Reading a nanobody interface on the CATRA-associated small protein domain

A glutamate on one of the target's helices stood out at this site, with the starting nanobody's CDR2 loop gathered around it. The target was a CATRA-Associated Small Protein domain-containing protein from Cryptosporangium. Nothing was measured in a lab: all structures were computed, and each effect was judged by how a model scored the interface.

Target sequence: MPGSESVSTLPAHLVDEFRHVLADLSGRWLLPSADWEAVESWVGRGEDALRTGDRDEFTQVVRELAFYGSGRAVDASRGSREGPPPRLRERTRRIIHTLRPPAHDEPR

Starting nanobody: EVQLLESGGGLVQPGGSLRLSCAASGRTFDIPNMAWFRQAPGKERELVSEILIFGSTFYADSVKGRFTISRDNSKNTLYLQMNSLKPEDTAVYYCNARLRVGGTVYDYWGQGTLVTVSS

The predicted pose of the binder on its target:
């Protein structure tokens, strides 16, 4: 099912994947600083694609972001790693809120 | 390290069906994005279908509506249900798992399973 205002523009399952990836990114990802710059760029492209309804661009964004998080639990990246920059964390929070479908009375 | 083992290929007539399986073993506590690729004789390897960590799926235009990718996390197994098979689907099919760790890409591939669609 698509989101509340993007019914015929973007597939609902892709919008759901994007929302989940952004939530996961905010709570669980530890990446090198250079990777955060790339992630922030992809998040911005995703936000733009949501506004314009660009399915091909949005698909590419979702695939790339999911890939950046694919190794988040692997210990091999022991180098300098950090959580998302504060501006990116706030940006993702706002995007998630905008995309949230009506919840089934979910607590907290 | 992840190890991938495909099975389920074979010879089938046009219009037939096959179900491919890919058993994943080794490091299993994070299941990465997984995909099926195929390579026909004399052609470049191409993406057939992909399933993302939260369940979204993607299909090449040539297989949409005929193929279905799925994953059973309890068995660490990826599937490709192939219906309405055509001669142009003849290829070696490869299971793929990709990980990105700190900017480094790790690609894991199975050895492939041959699908032949011919009368």
């Amino acid at each position: 099912m698509p989101g509340s205002e993007s019914v015929s523009t973007l597939p609902a399952h892709l919008v759901d994947e994007f929302r989940h990836v952004l939530a996961d990114l905010s709570g669980r990802w530890l990446l090198p600083s250079a990777d955060w710059e790339a992630v922030e760029s992809w998040v911005g492209r995703g936000e733009d694609a949501l506004r314009t309804g660009d399915r091909d661009e949005f698909t590419q964004v979702v695939r790339e972001l999911a890939f950046y998080g694919s190794g988040r639990a692997v210990d091999a990246s022991r180098g300098s790693r950090e959580g998302p920059p504060p501006r990116l964390r706030e940006r993702t929070r706002r995007i998630i809120h905008t995309l949230r479908p009506p919840a089934h009375d979910e607590p907290r | 390290e992840v190890q991938l083992l495909e099975s389920g290929g074979g010879l089938v007539q046009p219009g037939g069906s096959l179900r491919l399986s890919c058993a994943a073993s080794g490091r299993t506590f994070d299941i990465p994005n997984m995909a099926w690729f195929r390579q026909a004789p004399g052609k470049e390897r191409e993406l057939v279908s992909e399933i993302l960590i939260f369940g979204s799926t993607f299909y090449a235009d040539s297989v949409k509506g005929r193929f279905t990718i799925s994953r059973d996390n309890s068995k660490n197994t990826l599937y490709l249900q192939m219906n309405s098979l055509k001669p142009e689907d003849t290829a070696v099919y490869y299971c793929n798992a990709r990980l990105r760790v700190g900017g480094t890409v790790y690609d894991y591939w199975g050895q492939g399973t041959l699908v032949t669609v011919s009368s």

Numbering runs sequentially along each chain, without an antibody scheme. That glutamate was the target's E17, and CDR3 lay against another patch, around the target's F67. Every substitution was made in the binder, on the best design so far, called the incumbent.

The first candidate was N33->L + I53->K + T57->A. N33 in CDR1 had only grazed the target's A66, F67 and S70, while in CDR2, I53 brushed E17 and R72 and T57 brushed H13. It ranked higher and became the incumbent. L33 now rested on target F67, as did the binder's P32. K53 made a backbone hydrogen bond to E17 and a salt bridge to D24, though near the positive R28 and R72, and A57 stayed marginal. Better cover of the aromatic ring and the new charge pair plausibly outweighed a few contacts lost elsewhere, but the credit could not be divided.

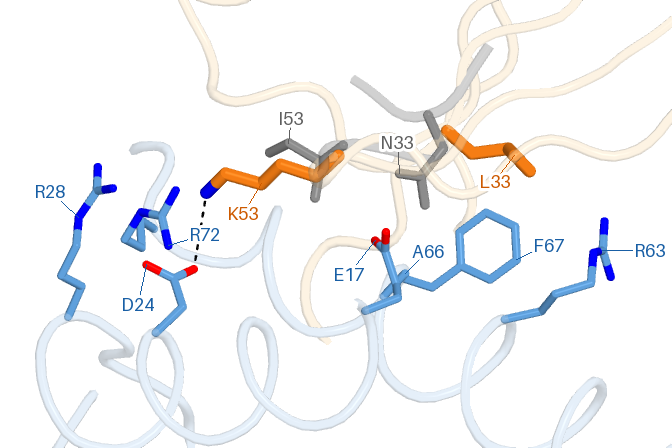
I53->K and N33->L near target E17, D24 and F67, with old side chains gray, new ones orange and target residues blue. The close-ups each come from a single predicted structure, whose polar contacts are dashed; only those that persist from model to model count as bonds in the text.

Next came G55->L + V101->I. G55 in CDR2 had hydrogen-bonded to target E17 through its backbone, and V101 in CDR3 had skimmed A73. Computed binding went down. L55 kept its bond and I101 made only glancing contacts. The binder's S56 and R100 gained hydrogen bonds, but K53 lost its bond to E17, L52 left R63 and P32 left F67. A bulky residue replacing glycine may have disturbed the CDR2 turn.

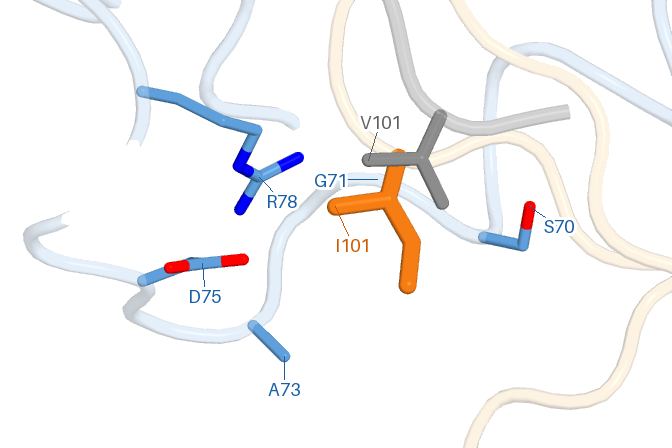
V101->I beside target S70, G71, A73 and D75.

R98->V + Y106->R altered CDR3, where R98 had lain against target F67 and Y106 had no consistent contact. This candidate was far inferior by the score, and the model could not place it reliably. Valine may have been too short to cover F67, or the tyrosine may have supported the loop, but no contacts were available to decide.

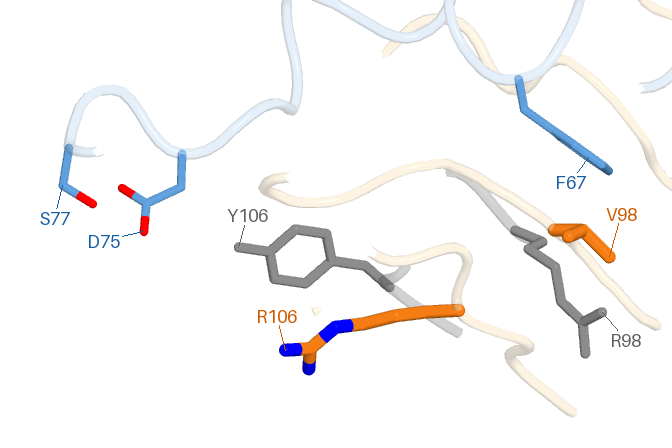
R98->V and Y106->R with target F67, D75 and S77.

L52->K + K53->V + S56->R fell entirely within CDR2. L52 had leaned on the target's E17 and R63, K53 had paired with D24, and S56 had hydrogen-bonded to H13 and E17. The candidate came out far behind in the prediction, with no trustworthy binding mode. Removing the partner of D24 while putting a positive charge near R63 was a plausible cause.

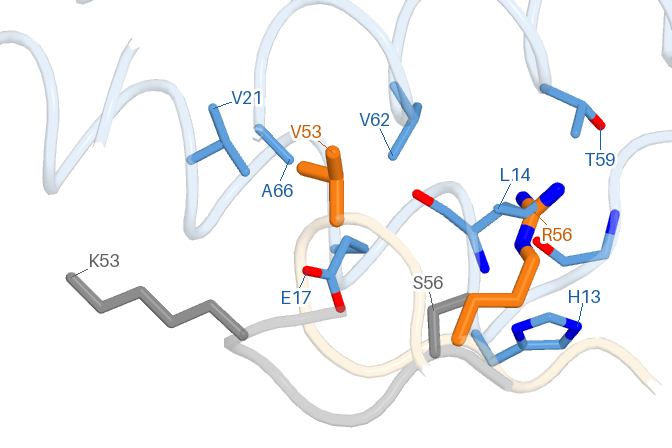
S56->R and K53->V overlaid on the earlier pose, near target H13, L14, E17 and V21.

In P32->A + F54->Y, the CDR1 proline had touched the target's A66, F67 and S70, and the CDR2 phenylalanine had spread across E17, H20, V21 and D24. The pair was predicted to be harmful. A32 reached only S70, and Y54 gained a hydrogen bond to D24 but let go of V21. The new polar bond apparently did not repay the lost nonpolar contact.

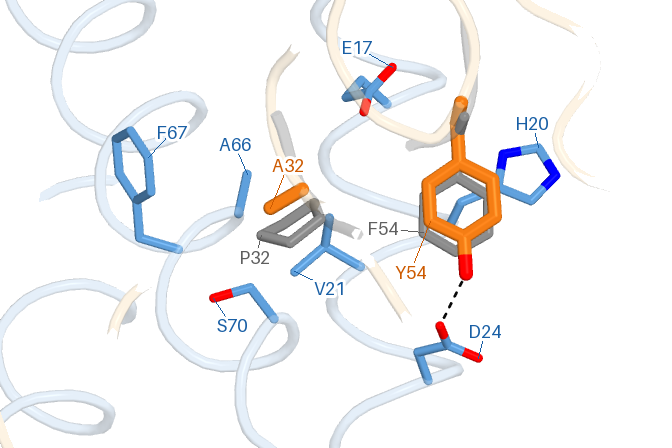
F54->Y and P32->A with target H20, V21, D24, F67 and S70.

F29->S + R98->K followed. F29 in CDR1 had rested against target A73, and R98 against F67. This candidate was superior by the score and took over as incumbent, carrying the earlier N33->L + I53->K + T57->A with it. S29 had no lasting contact, K98 stayed on F67, and the binder's V105 settled onto that ring too. Lysine keeps arginine's charge and long hydrocarbon stem with a smaller tip, which perhaps made room for V105, although the change at 29 could also have been responsible.

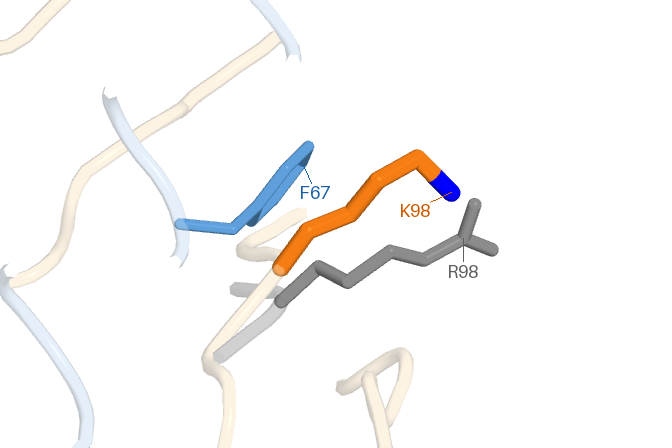
R98->K beside target F67.

The next candidate was F54->Y + R100->I + G103->T. F54 had covered the helix around target V21, and G103 had just reached R78. R100 had formed a salt bridge with D35, lain along F67 and Y68, and bonded to S70 through its backbone. Computed binding went down sharply. Y54 bonded to D24 and this time kept V21, but I100 retained only F67 and T103 had no stable contact. The binder's S56 also lost its bond to H13, and V105 left F67. Losing the arginine's charge and reach seemed the likeliest cause.

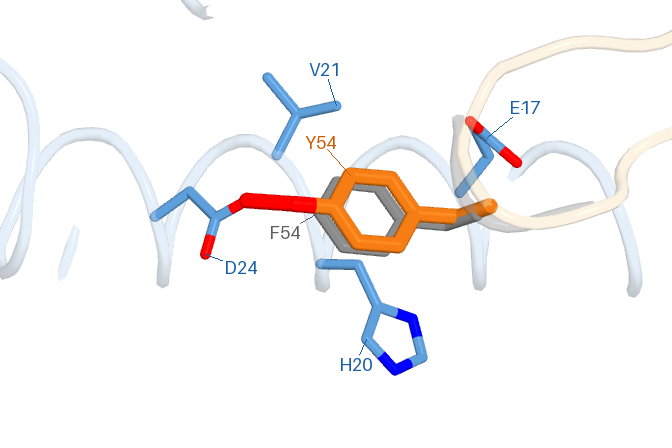
F54->Y with target E17, H20, V21 and D24.

L52->N + A57->L replaced a CDR2 leucine nestled against the target's E17 and R63, and an alanine that hardly met H13. It ranked far lower, and its placement was uncertain. Leucine can cover the hydrocarbon stems of charged residues, a job the shorter, polar asparagine probably did poorly. Added bulk at 57 may have contributed.

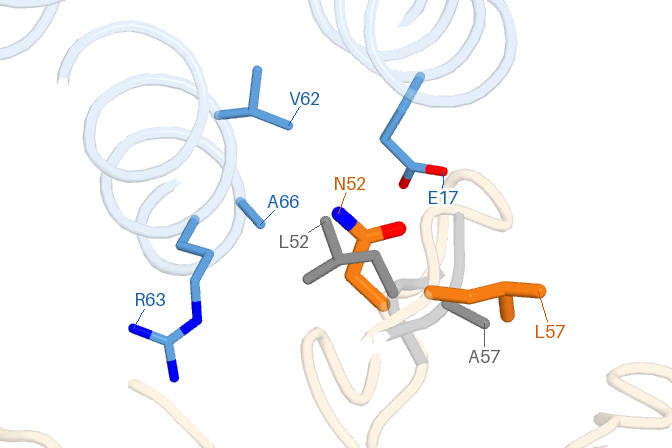
L52->N and A57->L overlaid on the earlier pose, near target E17, V62 and R63.

With P32->Y + S56->Y + L99->Q, each CDR changed. P32 had sat on the target's A66, F67 and S70, S56 had bonded to H13 and E17, and L99 had touched S70. The set was predicted to be very harmful. Y32 held F67 and S70, Y56 touched L14 but lost the H13 bond, and Q99 made no regular contact. The binder's L33 and K98 came off F67, and F58 came off L14, suggesting that the large rings displaced their neighbours.

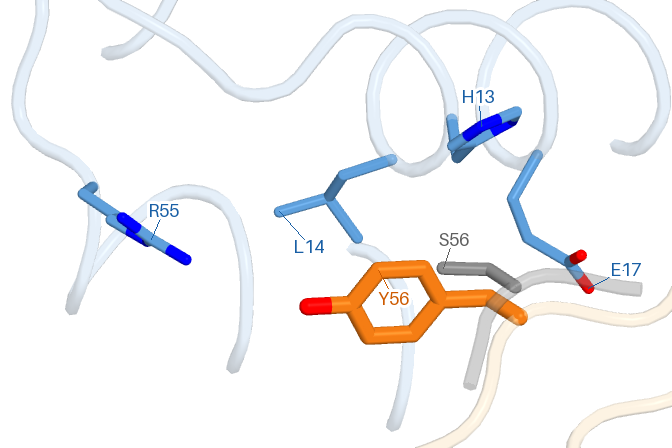
S56->Y with target H13, L14 and E17.

Another candidate combined P32->L + F54->T + F58->Y. P32 had adjoined target F67, F54 had spanned E17 to D24, and F58, also in CDR2, had lain over L14 and T59. It ranked much lower, with no dependable docking. Threonine offers far less surface than a phenyl ring and may have left V21 uncovered, though the other substitutions remained suspects.

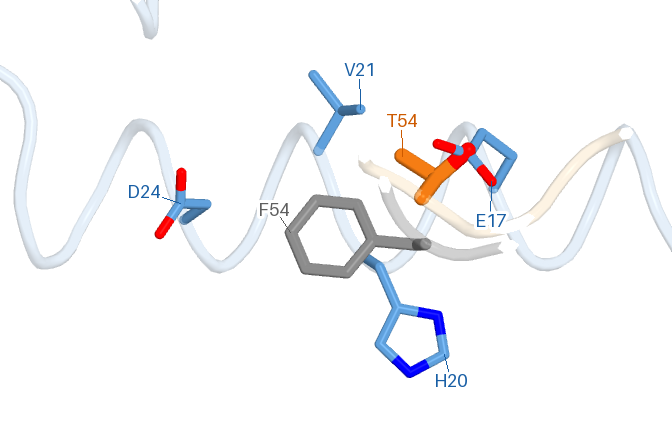
F54->T overlaid on the earlier pose, with target E17, H20, V21 and D24.

L33->I + L52->T + F54->L touched both patches. L33 had met target F67, L52 had met E17 and R63, and F54 had covered H20, V21 and their neighbours. The candidate was greatly inferior by the score, and the model settled on no convincing complex. Even fairly conservative swaps change shape, and shrinking both 52 and 54 may have loosened the fit around E17.

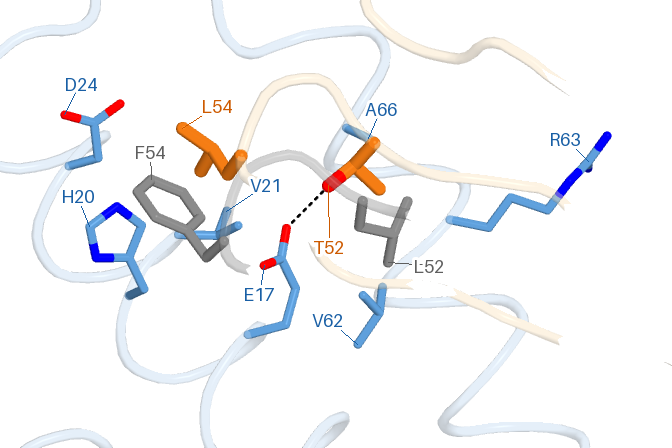
F54->L and L52->T near target E17, H20, V21 and R63.

Then came P32->Y + R100->K + G102->R. P32 had lain beside target F67, R100 had bridged to D35, and G102 in CDR3 had brushed D75 and R78. In the prediction this came out well behind, without a credible pose. Lysine kept the charge at 100 but lacked arginine's flat, hydrogen-bonding tip. Crowding at 32, or repulsion between the new R102 and target R78, could equally have been at fault.

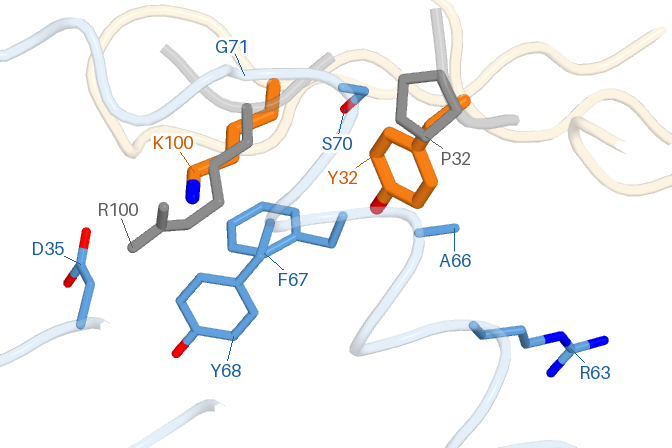
R100->K and P32->Y with target D35, F67, Y68 and S70.

K53->F + S56->K exchanged the CDR2 lysine paired with target D24 and the serine bonded to H13. Computed binding dropped steeply, and the nanobody's position was left in doubt. Phenylalanine cannot form the salt bridge, and lysine was probably too long for the serine's place against the helix.

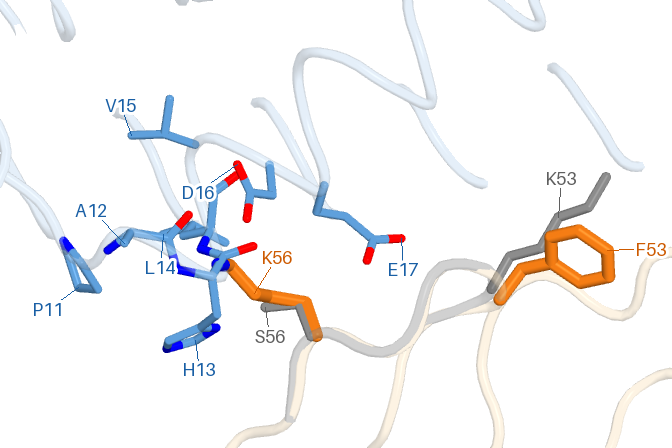
S56->K and K53->F overlaid on the earlier pose, near target H13, L14 and E17.

In S56->A + G102->L, the serine had again been bonded to the target's H13 and E17, while the glycine had skirted D75 and R78. The candidate ranked lower. A56 still touched H13 and E17 and kept the backbone bond to E17, but the hydrogen bond to H13 was gone. L102 found no firm partner. The missing hydroxyl was a reasonable explanation, as was reduced flexibility in CDR3.

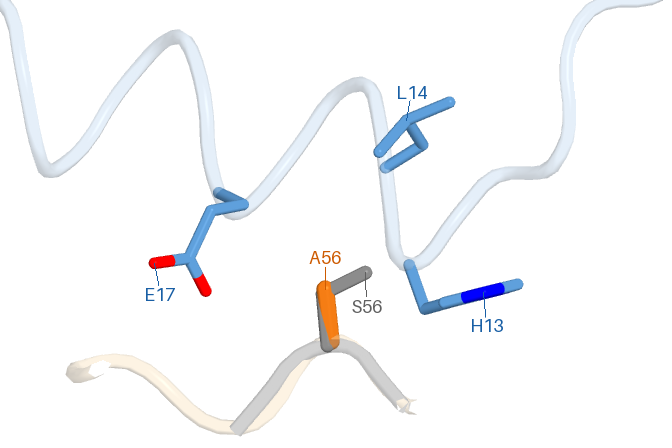
S56->A with target H13, L14 and E17.

P32->K + G102->N replaced the proline on the target's A66, F67 and S70 and the glycine near D75. It was predicted to be strongly harmful. N102 gained a hydrogen bond to D75, but K32 made only faint contacts and left F67, and the binder's unchanged R100 lost its links to D35 and S70. One new bond at the edge apparently could not offset that disruption.

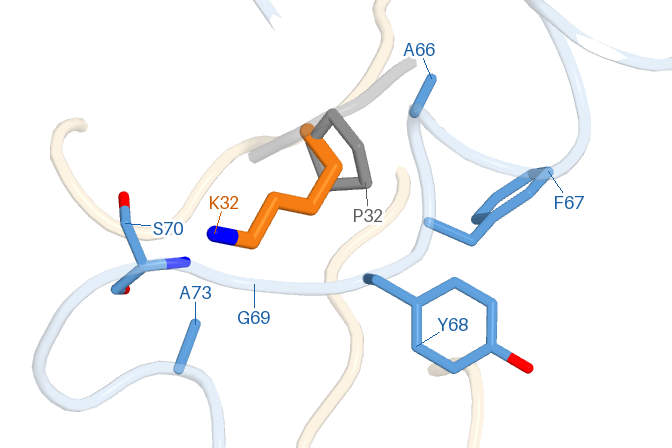
P32->K with target A66, F67, Y68 and S70.

S56->A + L99->Q changed the CDR2 serine bonded to target H13 and the CDR3 leucine resting on S70. This candidate was inferior by the score. A56 again lacked the H13 bond, and Q99 only skimmed S70. Both alanine candidates falling behind pointed toward a useful serine hydroxyl, though neither tested it alone.

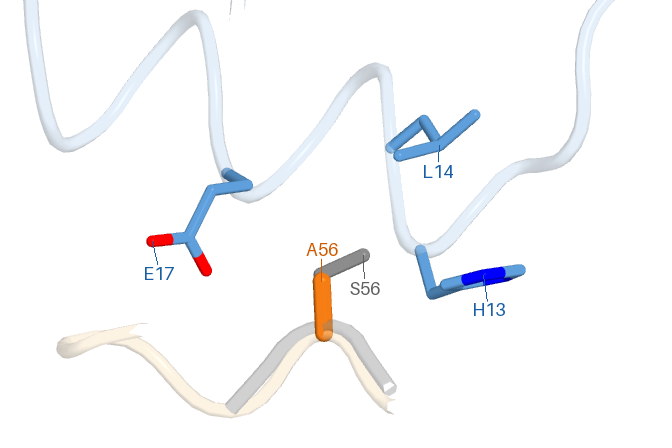
S56->A beside target H13, L14 and E17.

The best design overall was therefore the incumbent carrying F29->S + N33->L + I53->K + T57->A + R98->K. It ranked far higher than the start, with moderate confidence in its predicted interface.

Final nanobody: EVQLLESGGGLVQPGGSLRLSCAASGRTSDIPLMAWFRQAPGKERELVSEILKFGSAFYADSVKGRFTISRDNSKNTLYLQMNSLKPEDTAVYYCNAKLRVGGTVYDYWGQGTLVTVSS

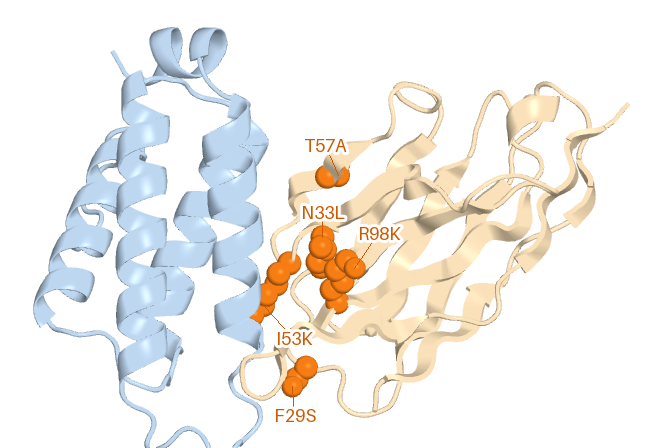
The final complex, target pale blue and binder pale orange, with side chains that differ from the start as orange spheres.

On this target, the predictions favored a CDR2 whose backbone at binder positions 53 to 56 bonded to E17. Around it they favored leucine at 52 against E17 and R63, lysine at 53 for D24, phenylalanine at 54 over H20 and V21, serine at 56 for H13, and phenylalanine at 58 over L14. They also favored hydrocarbon around the target's F67, supplied by the binder's P32, L33, V105 and the stems of K98 and R100, with R100 reaching D35. The binder's D30 added salt bridges to R28 and R72, and its E50 to R63, though neither was varied.

The predictions disfavored candidates that replaced P32 or R100, put polar residues at 52 or 99, shrank 54, removed the charge at 53, or added bulk at 55, 56 or 102. Since substitutions always came in groups, these were tendencies, and in the models an extra hydrogen bond did not make up for loosening the fit around the target's E17 or F67.